# A nanobody on the helix and strand of a DUF2188 protein

The surface covered by this nanobody lay on a DUF2188 domain-containing protein from Cupriavidus. It comprised one face of a helix, a short strand rich in charged residues, and the loop that follows the strand.

Target sequence: MASKDVHVVAAGDRWAVVADGGHGRETFRTQKEAIAAGWEQARQRQVDLLIHGRDGHVRERNRFGTEPADASG

Starting nanobody: QVQLVESGGGLVQAGGSLRLSCTASGRTSSINAMAWFRQAPGKERDRVSAIRWSGGITWYHDSVKGRFTISRDNAKNTVYLQMNSLKPEDTAVYYCAAEVRLSEDSPDSYWYWGQGTQVTVSS

This is the structural model for those sequences.
Amino acid sequence: MASKDVHVVAAGDRWAVVADGGHGRETFRTQKEAIAAGWEQARQRQVDLLIHGRDGHVRERNRFGTEPADASG
Amino acid sequence: QVQLVESGGGLVQAGGSLRLSCTASGRTSSINAMAWFRQAPGKERDRVSAIRWSGGITWYHDSVKGRFTISRDNAKNTVYLQMNSLKPEDTAVYYCAAEVRLSEDSPDSYWYWGQGTQVTVSS
Repeated sequence: MASKDVHVVAAGDRWAVVADGGHGRETFRTQKEAIAAGWEQARQRQVDLLIHGRDGHVRERNRFGTEPADASG
Repeated sequence: QVQLVESGGGLVQAGGSLRLSCTASGRTSSINAMAWFRQAPGKERDRVSAIRWSGGITWYHDSVKGRFTISRDNAKNTVYLQMNSLKPEDTAVYYCAAEVRLSEDSPDSYWYWGQGTQVTVSS
């Protein structure tokens, strides 16, 4: 299956956490609150978190889905 | 291009405390987040805790919530893991990790890893 990454996006005057797989879409008053929720979801699902600015551009990608299994080569 | 040096591991009795430190050097201005992982012999590496570099958002694995605290010292490019009420089950090699942007213009990032520090909790 393709990645089911979690996104934090602007939603009017609020911020939303959007994830694939049929989970409900929750909104928050602040981006910080949405990022905290997105961090939890992405870590739990072991996928990436993509944080968008109000302009829609991805500003940050947290790579929870691609962390190496081994600390050294 | 980030190097991570962990310290603070050691032998401690159950119920005791340790404070792990991890100092980053190199392209530290591009760090998005830092995290602690641990791996016991014969087990998969577990996520322990993480802290977002901007804004201080933290995350904890359920097994350590209320006992471990992640924090950072901006002036020293250092992240800490305060481990209280340690249990024999916490015995593992603890790894510091940093998520670093590939470039200032890209949202994409990569995780860099330290060499690990041994924590042993005896009964």

Every structure and outcome described here was computed, and none was measured. Each trial mutated the reference, meaning the best design up to that point. All mutations belong to the binder, and numbering runs sequentially along each chain rather than by an antibody scheme.

## The central face of the binder

In trial 1, the complex formed with the binder bearing I57F/E99Q was predicted to be looser than with the starting design. The mutations placed an aromatic ring in CDR2 and removed a negative charge from CDR3. Neither design could be placed reliably on the target, so no contacts explained the difference.

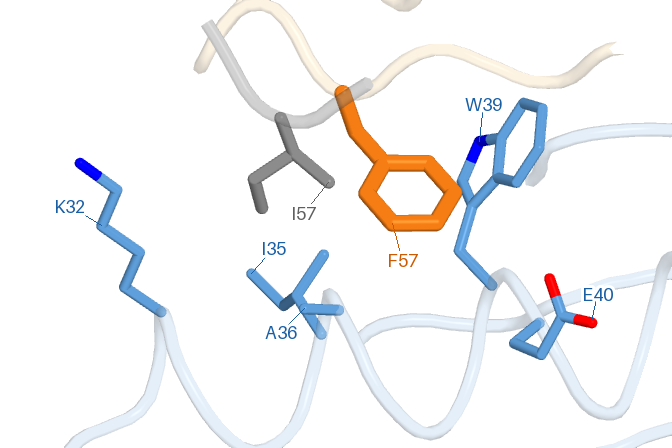
The I57F site near target Lys32, Ile35, Ala36 and Trp39, with the old side chain gray, the new one orange and target residues blue. The close-ups each come from a single predicted structure, whose polar contacts are dashed; the description keeps to bonds found in a majority of the models.

In trial 2, A33F/E99D left the binder holding the target far more tightly in the model, and a well-defined complex appeared. Binder Phe33, in CDR1, lay against target Trp39, Asn62 and Phe64, while binder Asp99 hydrogen-bonded to the backbone of target Arg63. A phenyl ring can fill space between aromatic neighbours that a methyl group cannot reach, which plausibly anchored the binder, although the shorter acid may also have contributed. Both mutations were carried forward.

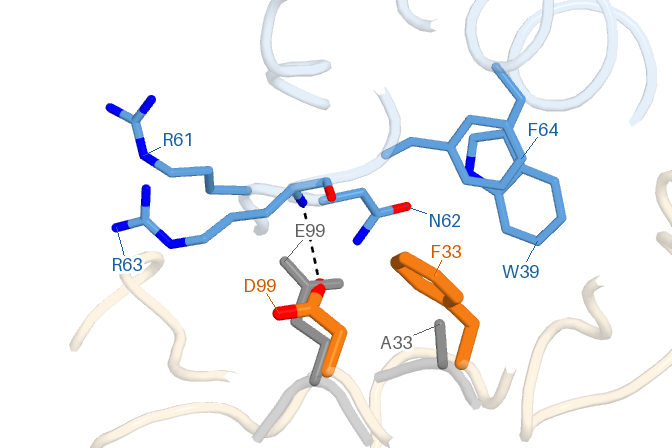
A33F and E99D with target Trp39 and the stretch from Arg61 to Phe64.

## CDR2, CDR3 and the edge of the strand

For the G55R/P107Y variant of trial 3, the prediction was much weaker binding. In the reference, binder Gly55 grazed target Lys32, and binder Pro107 rested on target Val58, Arg59 and Glu60 while pairing its backbone with that of target Arg61. With two much larger side chains the complex had no dependable arrangement, and the loss could not be assigned to either.

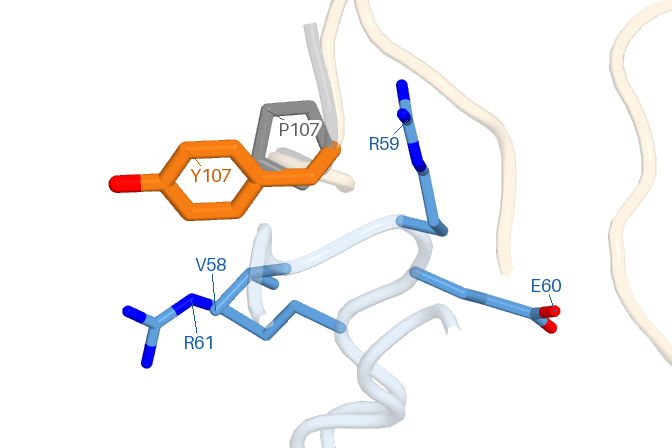
P107Y beside target Val58, Arg59, Glu60 and Arg61.

The complex bearing R52H/P107Y/W111F, in trial 4, was expected to be about as tight as the reference. Binder His52 stayed against target Trp39 and replaced the arginine's salt bridge to target Glu60 with a hydrogen bond. Binder Tyr107 preserved the backbone pairing. Binder Phe111 kept contact with target Pro68 but lost the tryptophan's packing and hydrogen bond at target Arg63. New contacts from binder Phe33 and Arg47 may have compensated, and the reference stood.

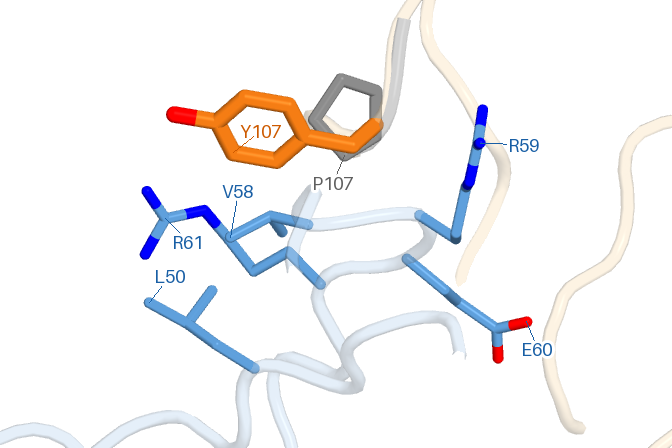
P107Y with target Leu50 and the stretch from Val58 to Arg61.

In trial 5, R52H/E104D/P107Y left the binder with a far lower predicted affinity. Binder His52 again hydrogen-bonded to target Glu60, and binder Tyr107 reached target Leu50. Binder Asp108 gained a salt bridge to target Arg63, while binder Tyr112 parted from target Gly73. Neither acid at binder position 104 touched the target consistently, so the contacts did not account for the decline.

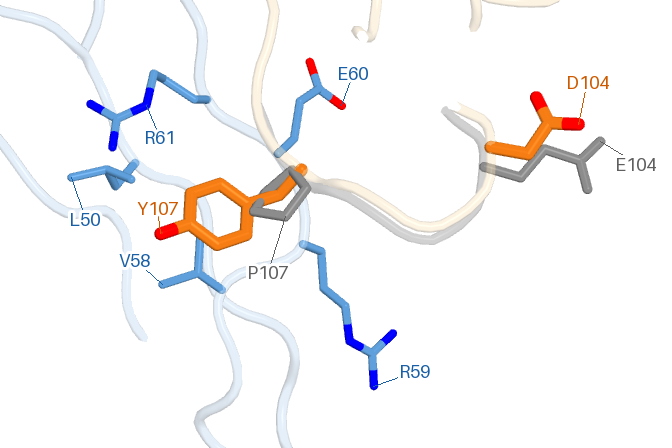
P107Y and E104D, shown with target Leu50 and Val58 through Arg61.

For the R52H/P107Y variant of trial 6, computed binding was about the same as for the reference, which was retained. The two side chains made the same contacts as in trial 5. That comparison singled out E104D as harmful in this background, perhaps through the conformation of CDR3. Comparison with trial 4 suggested that W111F had mattered little.

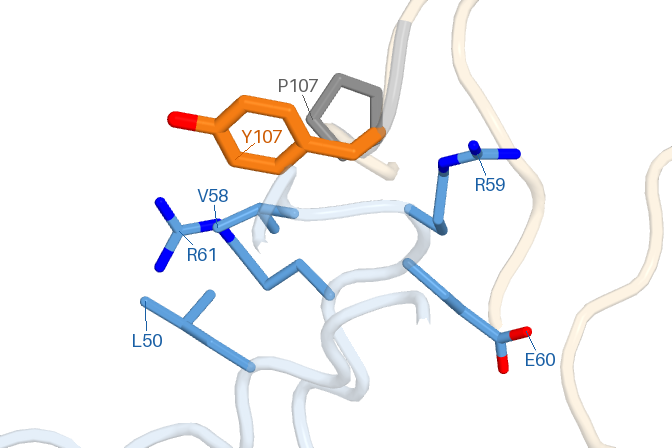
P107Y near target Leu50, Val58, Arg59, Glu60 and Arg61.

## The face of the helix

With F33L/I57K, in trial 7, the complex was modelled as far looser than the reference and lost its defined geometry. Binder Phe33 had contacted target Trp39 and Phe64, and binder Ile57 had covered target Lys32, Ile35, Ala36 and Trp39. Leucine lacks a flat aromatic face, and lysine brings charge to a largely nonpolar patch beside another lysine. Either change could have been responsible.

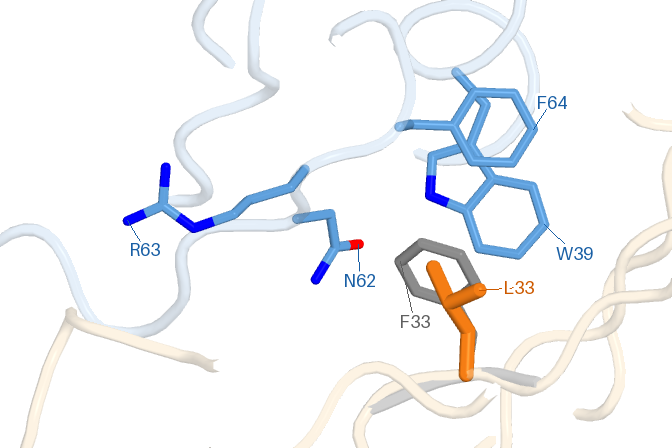
F33L, laid onto the earlier design's pose, with target Trp39, Asn62, Arg63 and Phe64.

In trial 8, R52H/G55R was predicted to leave the binder gripping the target more tightly. Where glycine had only brushed target Lys32, binder Arg55 hydrogen-bonded to target Gln31 and Lys32, lay along Ile35 and formed a salt bridge with Glu60. Binder His52 kept contact with target Trp39 and hydrogen-bonded to the same glutamate. The salt bridge had thus moved to a position from which arginine could also engage the helix, a likely source of the gain. This variant became the reference.

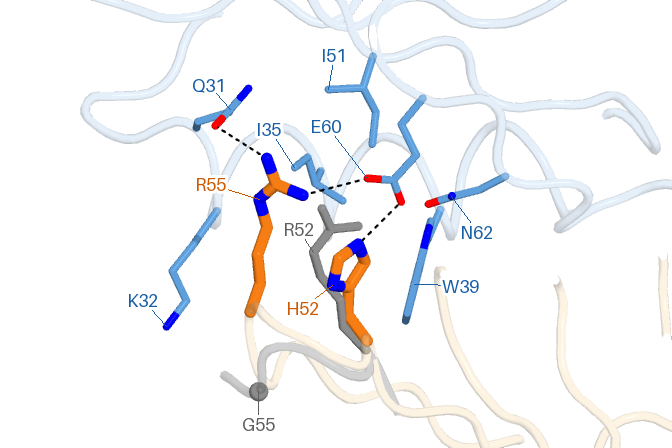
R52H and G55R among target Gln31, Lys32, Ile35, Trp39 and Glu60.

## The strand's arginines and the flanking loops

For the D108S/S109Y variant of trial 9, the model indicated much weaker binding and no settled complex. Binder Asp108 had formed a salt bridge with target Arg61, and binder Ser109 had hydrogen-bonded to target Arg63. The pair of mutations removed a complementary charge and introduced a bulky ring where a small polar residue had fitted.

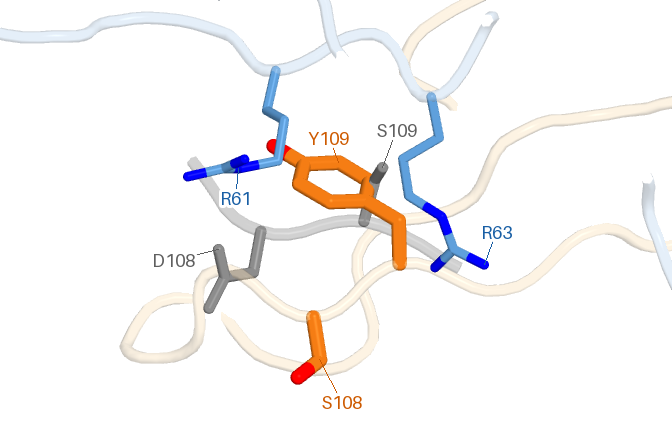
D108S and S109Y beside target Arg61 and Arg63.

The complex bearing I57V/S109E, in trial 10, was expected to be far looser than the reference, and its arrangement was uncertain. Valine offered one carbon fewer to the helical patch that binder Ile57 had covered. Glutamate complemented target Arg63 in charge, but may have been too long to reproduce the serine's close hydrogen bonding.

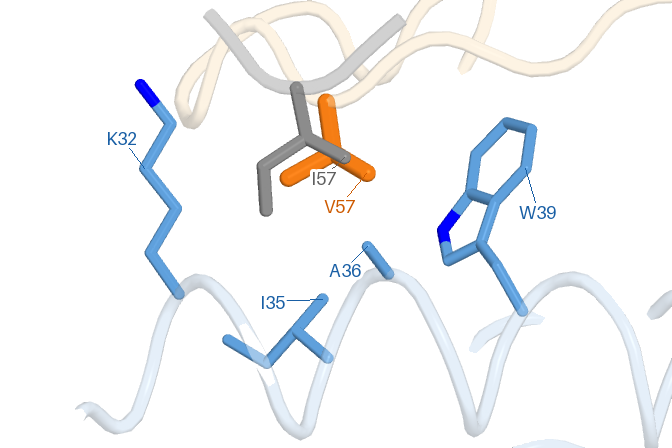
I57V against target Lys32, Ile35, Ala36 and Trp39.

In trial 11, N32R/I51M/D99T left the binder with much weaker predicted binding and no reliable placement. Binder Asn32 and Asp99 had hydrogen-bonded to the target backbone at Arg61 and Arg63 respectively, whereas binder Ile51 had only skimmed target Trp39. Bonds to a backbone demand a particular reach, so the two polar replacements were plausible causes, though neither was tested alone.

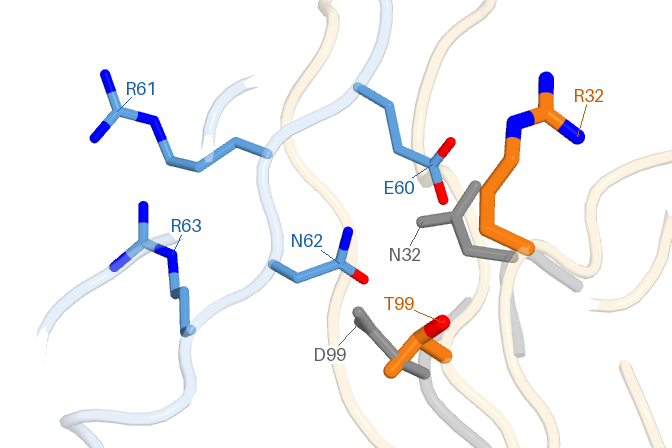
N32R and D99T along target Glu60, Arg61, Asn62 and Arg63.

For the R55G/S109T variant of trial 12, computed binding was far poorer, and no clear complex emerged. Returning to glycine removed the side chain that had linked target Gln31 and Ile35 with Glu60. Threonine retained a hydroxyl at binder position 109 but added a branch near target Arg63, with a separate effect that remained unknown.

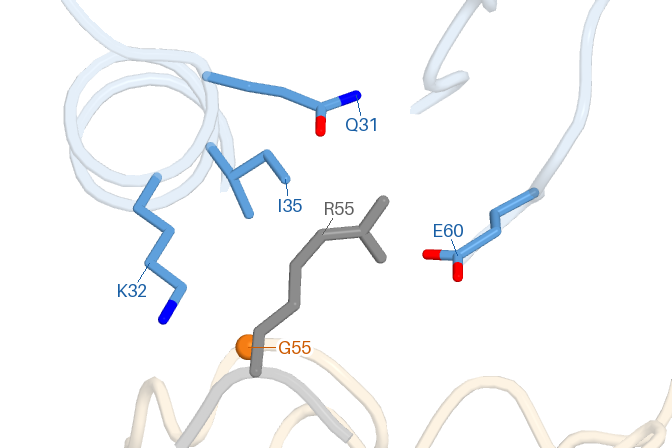
R55G with target Gln31, Lys32, Ile35 and Glu60.

With I51L/S109H, in trial 13, the complex was predicted to be much looser than the reference and could not be positioned with confidence. Leucine was a conservative replacement at a site of marginal contact with target Trp39, while histidine replaced a serine bonded to target Arg63. The latter seemed the likelier cause, although binder Ile51 may have supported the shape of CDR2.

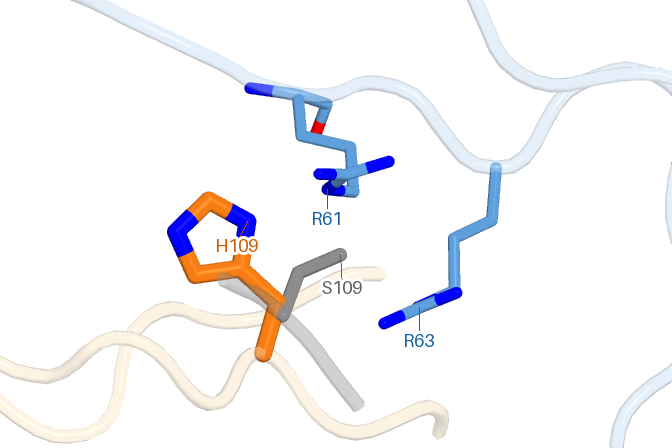
S109H, laid onto the earlier design's pose, beside target Arg61 and Arg63.

## CDR3 along the strand

In trial 14, L102V/P107Y/Y110E left the binder holding the target more tightly in the model. Binder Tyr107 kept the backbone pairing with target Arg61 and added target Arg59 to the proline's contacts. Binder Glu110 lightly touched target Arg63, placing an acid near a basic patch, and binder Val102 made no lasting contact. Binder Ser109 gave up one bond to target Arg63 and gained one to the backbone of target Arg61, while binder Trp111 bonded to the backbone of target Arg63. The loop appeared better seated, and all three mutations entered the reference.

The binder now carried both Arg55 and Tyr107, the pair that had fared badly in trial 3. One possible explanation was that binder Arg52, still present then, had competed with Arg55 for target Glu60.

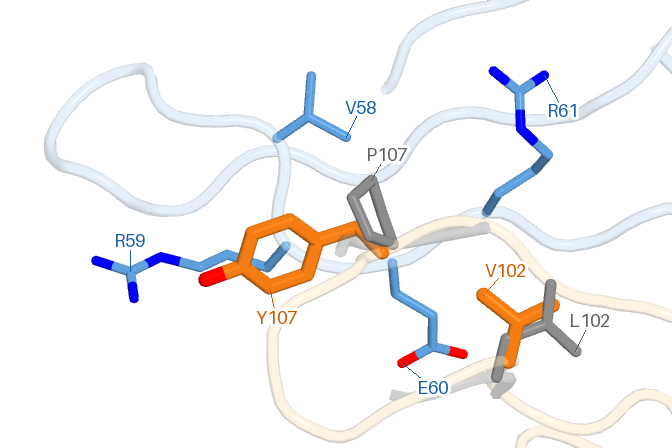
P107Y and L102V, shown with target Val58 through Arg61.

For the D99G/Y107E/E110D variant of trial 15, the prediction was far weaker binding, without a defined complex. Binder Asp99 and Glu110 had made only glancing contacts in the reference, whereas binder Tyr107 had covered target Val58 through Glu60. Glutamate there removed the ring and risked repelling target Glu60, and glycine may have loosened the base of CDR3.

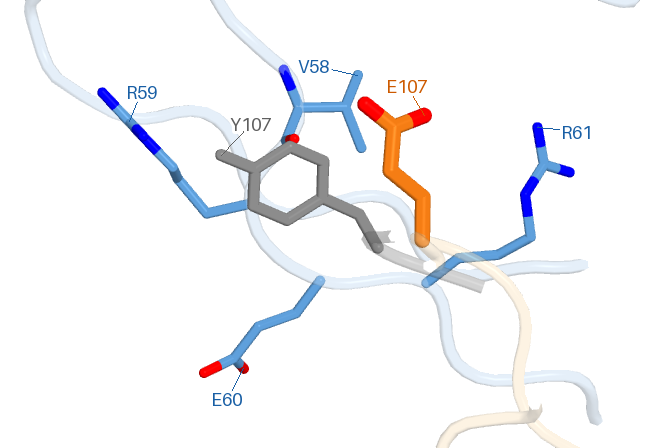
Y107E beside target Val58, Arg59, Glu60 and Arg61.

## Contacts spanning helix and strand

The complex bearing R55S/S109E, in trial 16, was computed to be far looser than the reference. Binder Ser55 stayed at target Lys32 but lost the arginine's contacts with target Ile35 and Glu60. Binder Glu109 formed a salt bridge with target Arg63, yet target Arg61 lost both its backbone pairing with binder Tyr107 and its salt bridge with binder Asp108. One new ion pair apparently could not repay these losses.

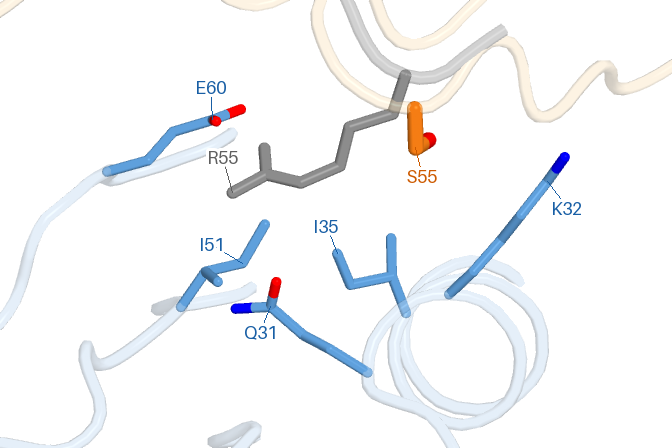
R55S near target Gln31, Lys32, Ile35 and Glu60.

In trial 17, R55K/W59F/R101Y left the binder with much lower predicted affinity and no trustworthy orientation. Binder Trp59 had lain against target Trp39, Arg43 and Phe64 and donated a hydrogen bond to target Glu40, which a phenyl ring cannot do. Binder Arg101 had bonded to the backbone of target Arg59. Lysine kept the charge of binder Arg55 but offered less extensive hydrogen bonding. Any of the three could have mattered.

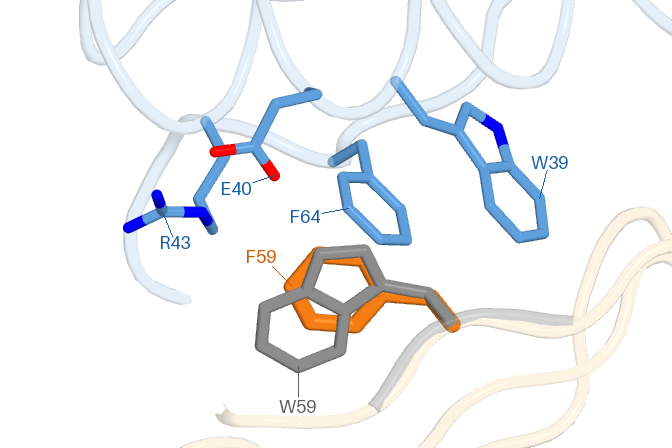
W59F, laid onto the earlier design's pose, with target Trp39, Glu40, Arg43 and Phe64.

For the N32R/I51L/D99E variant of trial 18, modelled binding was much weaker. Binder Arg32 still touched target Glu60 but lost the bond to the backbone of target Arg61, and binder Arg101 released the backbone of target Arg59. Binder Leu51 remained marginal. Binder Glu99 and Asp108 both gained interactions with target Arg63, which suggested that additions there did not offset the lost backbone bonds.

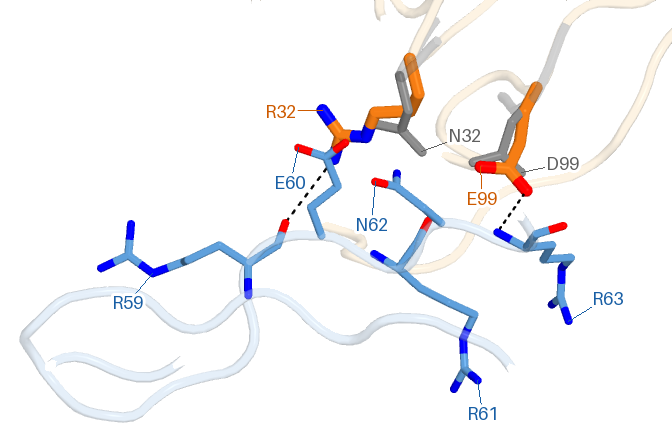
N32R and D99E along the target stretch from Arg59 to Arg63.

## The whole interface

The best design was that of trial 14, carrying A33F/R52H/G55R/E99D/L102V/P107Y/Y110E. Its interface was confidently modelled, and it was predicted to bind far better than the starting nanobody.

Final sequence: QVQLVESGGGLVQAGGSLRLSCTASGRTSSINFMAWFRQAPGKERDRVSAIHWSRGITWYHDSVKGRFTISRDNAKNTVYLQMNSLKPEDTAVYYCAADVRVSEDSYDSEWYWGQGTQVTVSS

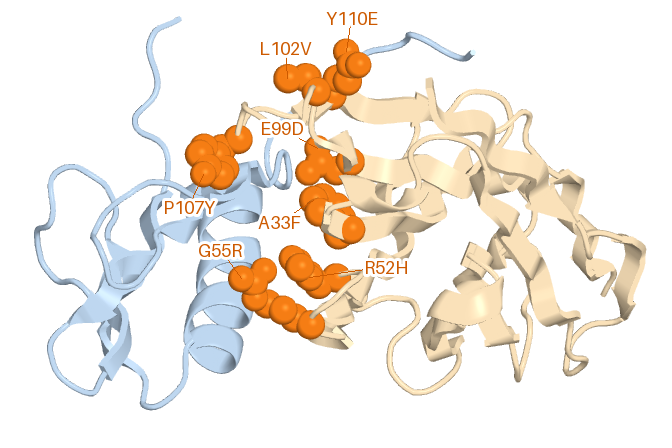
The final complex, with the target pale blue, the binder pale orange and side chains that differ from the start as orange spheres.

The predictions favored a binder that surrounded target Trp39 and Phe64 with aromatic and nonpolar groups, supplied here by Phe33, Ala50, Ile57 and Trp59. At target Glu60 they favored binder His52 together with Arg55, whose long side chain also reached the helix. Along the strand and adjoining loop they favored hydrogen bonds to the target backbone from binder Asn32, Arg101, Tyr107, Ser109 and Trp111, with an acid at binder position 108 facing target Arg61.

They disfavored shortening binder Glu104, despite its lack of steady contact. Variants also fared badly when they enlarged binder Asn32 or Ser109, replaced Arg55 or Asp99, reduced the aromatic side chains at 33 or 59, or put charge at 57 or 107. Those mutations always came with others, so they are cautions rather than isolated effects. Overall, the predictions favored preserving nonpolar packing and backbone hydrogen bonds over adding salt bridges at their expense.